# Side-chain swaps in a nanobody against a cofilin/tropomyosin-type protein

The target is a eukaryotic cofilin/tropomyosin-type actin-binding protein, or possibly one domain of it.

Target sequence: MDIGIKVSDEVVQLWNELKIGKKYRWVIFTFSANLKEIIVEKKGEKDASYSSFLDELPPKDVRYAIYDYDFPMEDGTVRNKIVFVIWAPDVAPARRKMIITGSKVSLKNALPGVSVELQANDDADISEENMKTRCMKDVK

The binder is a 115-residue nanobody, numbered sequentially along its chain rather than by an antibody scheme.

Starting sequence: QVQLVESGGALVQPGGSLRLSCAASGFTVSDYNVRWYRQAPGKEREWVAGMRYLSGITSYEDSVKGRFTISRDDARNTVYLQMNSLKPEDTAVYYCNVFGTISYWGQGTQVTVSS

Co-folded model of the target and the binder:
Amino acid sequence: MDIGIKVSDEVVQLWNELKIGKKYRWVIFTFSANLKEIIVEKKGEKDASYSSFLDELPPKDVRYAIYDYDFPMEDGTVRNKIVFVIWAPDVAPARRKMIITGSKVSLKNALPGVSVELQANDDADISEENMKTRCMKDVK
Amino acid sequence: QVQLVESGGALVQPGGSLRLSCAASGFTVSDYNVRWYRQAPGKEREWVAGMRYLSGITSYEDSVKGRFTISRDDARNTVYLQMNSLKPEDTAVYYCNVFGTISYWGQGTQVTVSS
Repeated sequence: MDIGIKVSDEVVQLWNELKIGKKYRWVIFTFSANLKEIIVEKKGEKDASYSSFLDELPPKDVRYAIYDYDFPMEDGTVRNKIVFVIWAPDVAPARRKMIITGSKVSLKNALPGVSVELQANDDADISEENMKTRCMKDVK
Repeated sequence: QVQLVESGGALVQPGGSLRLSCAASGFTVSDYNVRWYRQAPGKEREWVAGMRYLSGITSYEDSVKGRFTISRDDARNTVYLQMNSLKPEDTAVYYCNVFGTISYWGQGTQVTVSS
């Protein structure tokens, strides 16, 4: 029997609060200790800085996150992208990296409407400069 | 046994400077993200500054950027927060934190900025 890791109800609730309710800047998801669920670990308020988000990413472990990123365009308008982050640093344990890779599709299916995906394997990959660049490339 | 001991908190006038220290024992600080948080009376604990494991990249809350500097002395296994141009709103208990395979908090050191 092939039973995957379940997405907890709280993950879906916080996704809707971020996406529709515009309540949070970001939400970080992790795996439950028994590896049966993806759960909410932490959330950032709308006034949270990008630096505070980076501070919450563990240096030697994996996380998913959703980030509601606003950025200015050259014409003066502000655009928005909701970014699905896969934080899988190179120094994280191989088993943890396999688990986050293997659960990605199940999580994405529970988060309809995410527009940008960002795979990050080190601090350079998750820099605000790279986040902005990735979001700007998605504007066509 | 993991221990973090903050020191250097004091009463200081606005515009003044302080250096906080966080001495660690039982682990090597350079193997972890190191962070400073603060908590003013009646408020939630807030992130102030961090230094990332491996990359050494430092980051700061907007209200302290340009005034505060996080640093690390690996020989002394100690983390510092240099606080310049202190303001009354910086009054808080300051906590050192390590984040990685463990998460541990010190007991805090009081900083009071008052005329």

The site centres on a target helix and the loop after it, roughly S51 to K60, together with D123 on another helix. All structures and outcomes here come from a model and remain untested by experiment. Each variant is built on, and compared with, the best design so far, called the current lead.

## N33S+T101D

Problem: Could N33S+T101D give the binder a tighter predicted hold on the target?

Solution: Yes, a tighter hold. In CDR1, S33 rests against target P59 as the asparagine did. In CDR3, D101 grazes target P58, K60, D61 and R63, where threonine made no lasting contact. Binder F99 now also meets target L57 and P59, and binder G100 gains a backbone-to-backbone hydrogen bond with target K60. CDR3 seems to settle closer, though neither swap can be credited alone. Both carry forward.

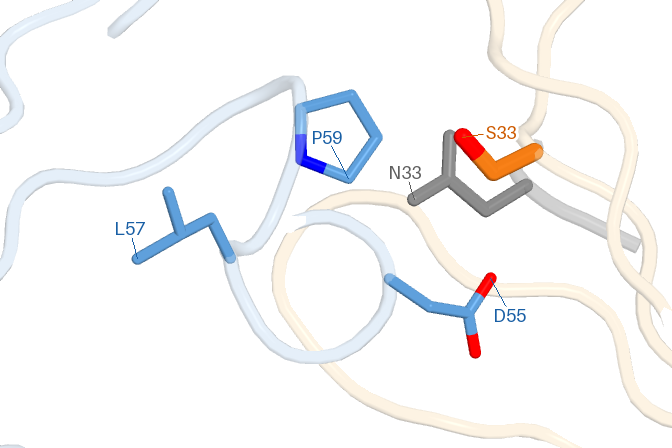
N33S near target D55, L57 and P59, with the old side chain gray, the new one orange and target residues blue. Here and below, any dashes link polar atoms that lie close in one sampled model; the text goes by what most predictions agree on, which may be fewer bonds.

## R35P+Y53L

Problem: How does R35P+Y53L change predicted binding?

Solution: It erodes binding severely, leaving no reliable pose. Binder R35 in CDR1 forms a salt bridge with target D55 and a hydrogen bond to its backbone; proline can do neither. Binder Y53 in CDR2 lies against target P59 and K60, and leucine lacks its broad ring. Either loss could contribute.

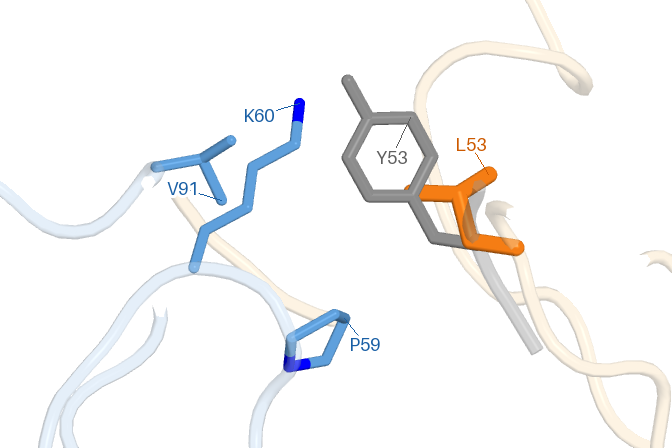
Y53L laid onto the earlier pose, with target P59, K60 and V91.

## R52S

Problem: Is R52S predicted to retain less affinity than the current lead?

Solution: Yes, far less. Binder R52 in CDR2 hydrogen-bonds to the backbone of target L54 and L57 and pairs its charge with target D123. Serine is probably too short to tie these parts of the site together, and it has no charge.

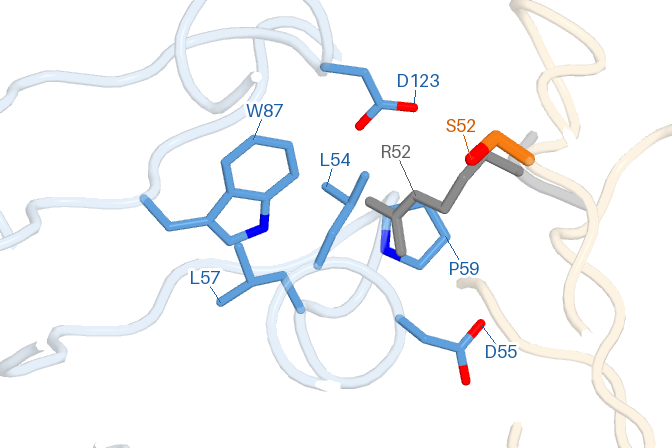
R52S laid onto the earlier pose, with target L54, D55, L57, P59, W87 and D123.

## S55N

Problem: Does predicted binding survive S55N intact?

Solution: No, it weakens sharply. Binder S55 in CDR2 sits against target D123 and hydrogen-bonds to it. Asparagine can also donate hydrogen bonds, yet the model cannot place this variant with confidence, which suggests that the position needs a small side chain.

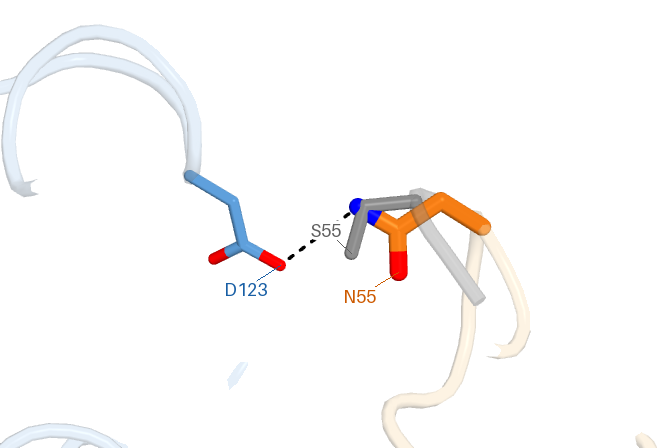
S55N beside target D123.

## F99I+G100L

Problem: Is F99I+G100L predicted to harm or help the complex?

Solution: It is very harmful. The ring of binder F99 covers target E56 through P59, while binder G100 bonds to the backbone of target K60. Isoleucine may cover less, and leucine may crowd the backbone contact, but their effects cannot be separated.

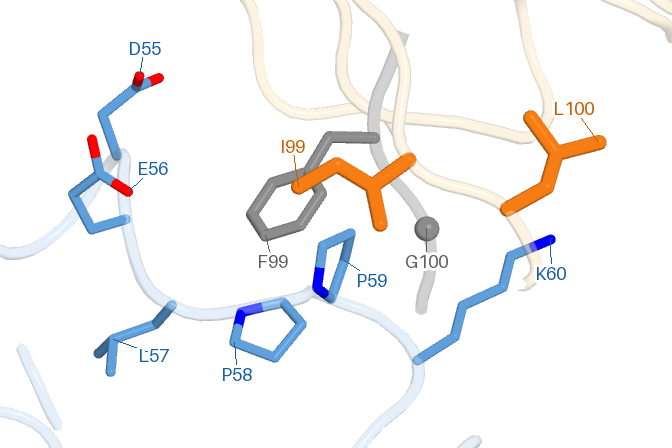
F99I+G100L laid onto the earlier pose, with target D55 through K60.

## D31E

Problem: Could D31E tighten the modelled hold on the target?

Solution: No, the hold stays similar. This CDR1 position hydrogen-bonds to target K60 through backbone both before and after, which may be why a longer acid matters little. The current lead keeps D31.

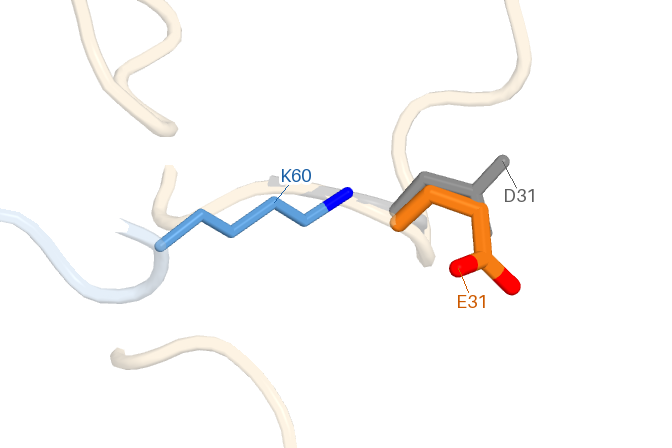
D31E beside target K60.

## S33M+R35F

Problem: What does S33M+R35F do to predicted binding?

Solution: It erodes binding badly. Methionine adds bulk where binder S33 meets target P59, and phenylalanine cannot reproduce binder R35's salt bridge to target D55. No dependable pose emerges, and either swap could be responsible.

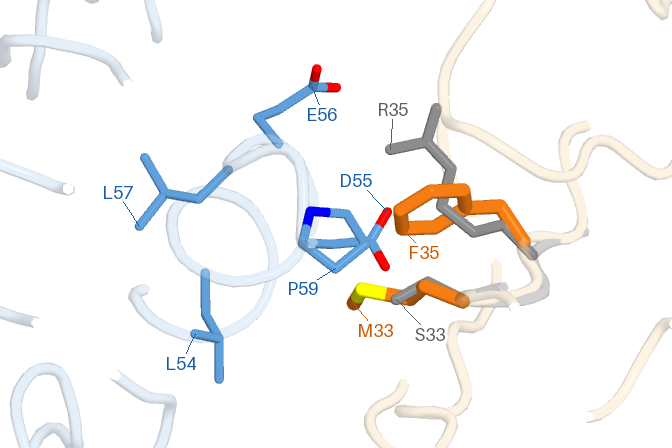
S33M+R35F laid onto the earlier pose, with target L54, D55, E56, L57 and P59.

## R35Q

Problem: Does the R35Q variant retain less predicted affinity than the current lead?

Solution: Yes, much less. Glutamine can still hydrogen-bond, but it is shorter and neutral. This lone swap suggests that target D55 calls for arginine's charge, reach or both, consistent with the proline and phenylalanine variants.

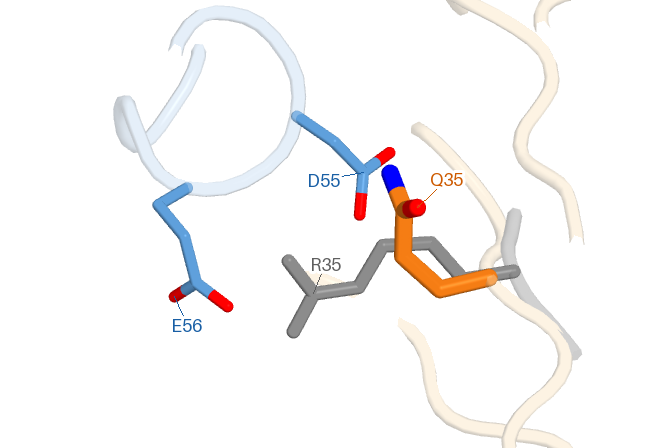
R35Q laid onto the earlier pose, with target D55 and E56.

## G100K

Problem: Does modelled binding come through G100K intact?

Solution: No, it falls steeply. Binder G100 lies close enough to target K60 for their backbones to bond. A side chain may obstruct that approach or disfavor a loop shape that glycine allows, which would also fit the leucine variant.

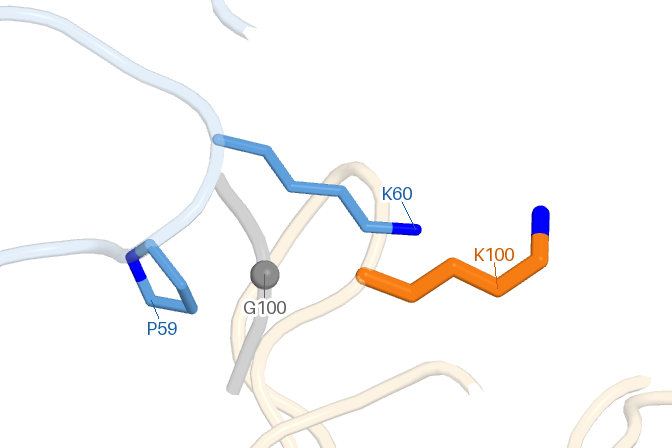
G100K laid onto the earlier pose, with target P59 and K60.

## Y53F+S55K

Problem: Is Y53F+S55K harmful or helpful to the predicted complex?

Solution: Strongly harmful. Phenylalanine keeps the ring that faces target P59 and K60, minus its hydroxyl. Lysine offers target D123 an opposite charge but is much longer than binder S55. Crowding would agree with S55N, although a contribution from Y53F remains possible.

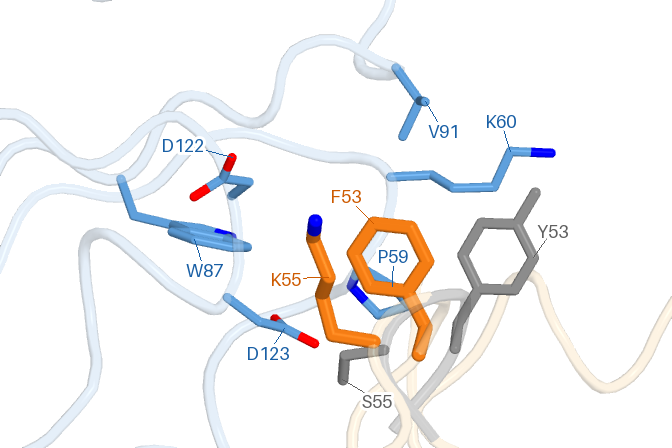
Y53F+S55K with target P59, K60, W87, V91, D122 and D123.

## S59I

Problem: Could S59I give the binder a tighter predicted hold?

Solution: Yes, a tighter hold. Binder S59 in CDR2 only brushes target S51, whereas isoleucine nestles against target S51, L54 and D55. Its nonpolar bulk probably fills unused space along the helix. S59I joins the current lead.

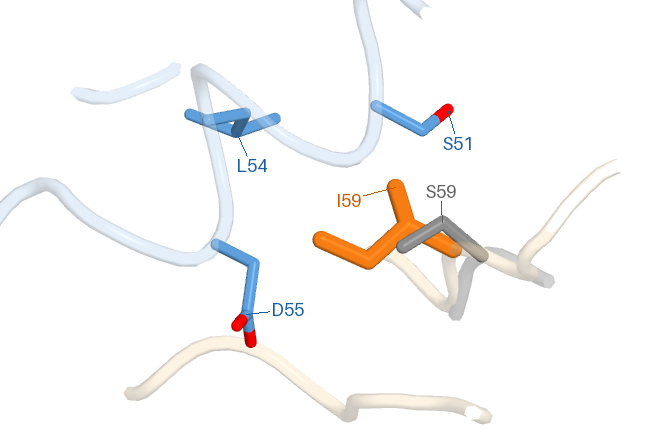
S59I beside target S51, L54 and D55.

## D31N+R52F

Problem: How does D31N+R52F alter predicted binding?

Solution: It erodes binding heavily. D31N removes a charge near target K60, while R52F removes the salt bridge to target D123 and the hydrogen bonds to target L54 and L57. Given R52S, losing the arginine is the likelier cause, but D31N is not tested alone.

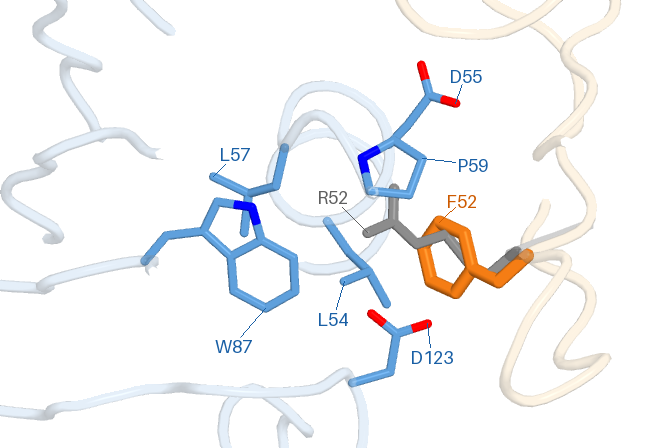
R52F laid onto the earlier pose, with target L54, D55, L57, P59, W87 and D123.

## R35N+I57N

Problem: Is R35N+I57N expected to retain less affinity than the current lead?

Solution: Yes, far less. Binder I57 in CDR2 only skims target D123, whereas R35 grips target D55 with a charge that asparagine lacks. R35Q suggests that losing this grip is enough, so the effect of I57N stays unknown.

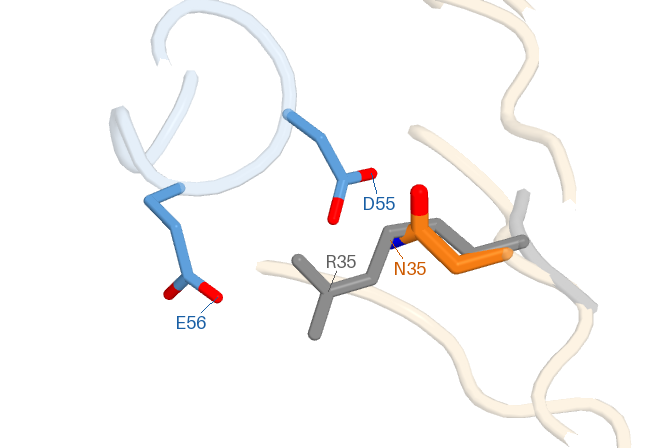
R35N laid onto the earlier pose, with target D55 and E56.

## Y32E+G100Y

Problem: Does predicted binding survive Y32E+G100Y intact?

Solution: No, it weakens greatly, and the pose becomes uncertain. Binder Y32 in CDR1 has only glancing contact with target K60, while G100 bonds to that residue's backbone. Trouble from a ring at position 100 would match the other glycine replacements, though Y32E may share the blame.

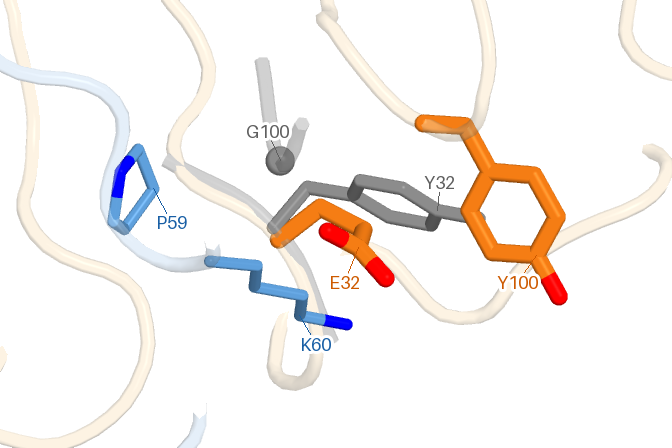
Y32E+G100Y laid onto the earlier pose, with target P59 and K60.

## Y53W+I59L

Problem: Is Y53W+I59L predicted to harm or help the complex?

Solution: Neither; it is roughly neutral. Binder W53 keeps target P59 and K60 and also reaches V91, while binder L59 meets the same helix residues as isoleucine. Binder R35 gains a salt bridge to target E56, and binder Y37 shifts its hydrogen bond from target D55 to E56. The added contacts bring no clear gain, and the current lead stands.

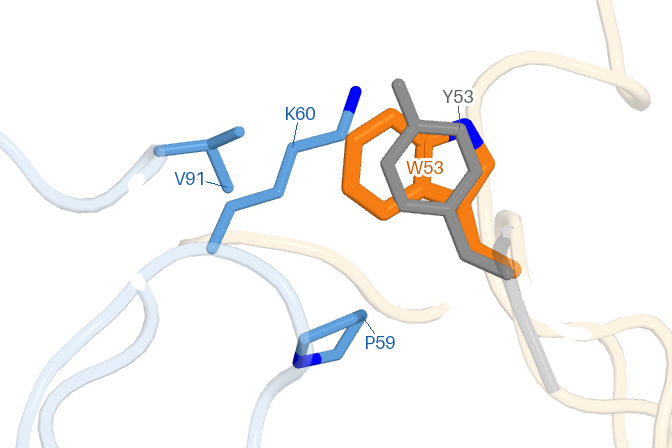
Y53W beside target P59, K60 and V91.

## What this target wants

The best design carries N33S+S59I+T101D and is predicted to bind far better than the start, with a confidently modelled interface.

Final sequence: QVQLVESGGALVQPGGSLRLSCAASGFTVSDYSVRWYRQAPGKEREWVAGMRYLSGITIYEDSVKGRFTISRDDARNTVYLQMNSLKPEDTAVYYCNVFGDISYWGQGTQVTVSS

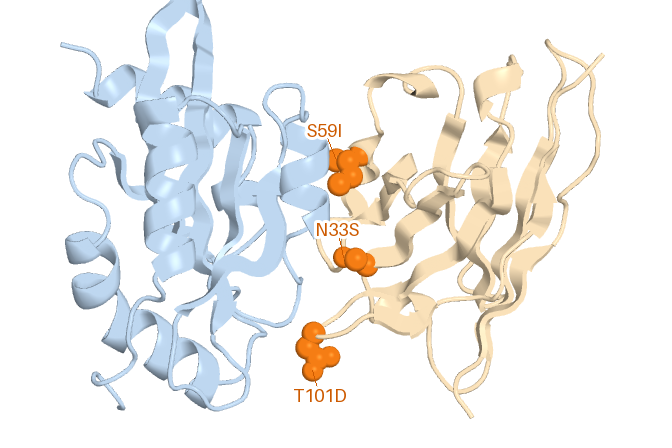
The final complex, with the target pale blue, the binder pale orange and side chains that differ from the start as orange spheres.

The predictions favor arginine at binder positions 35 and 52, facing target D55 and D123, with R52 also bonding to the target backbone. They favor small residues where the chains appear to meet closely: binder S55 at target D123 and binder G100 at target K60. Binder S33 with D101 is favored as a pair.

Around these anchors, binder F99 and Y53 lay rings on the target's proline-containing loop, and binder I59 adds nonpolar packing on the helix. Framework Y37 and W47 hydrogen-bond to target D55, though neither is varied. Glutamate at binder position 31 is tolerated, as is Y53W+I59L. The predictions argue against replacing either arginine with a neutral residue or enlarging binder positions 55 and 100.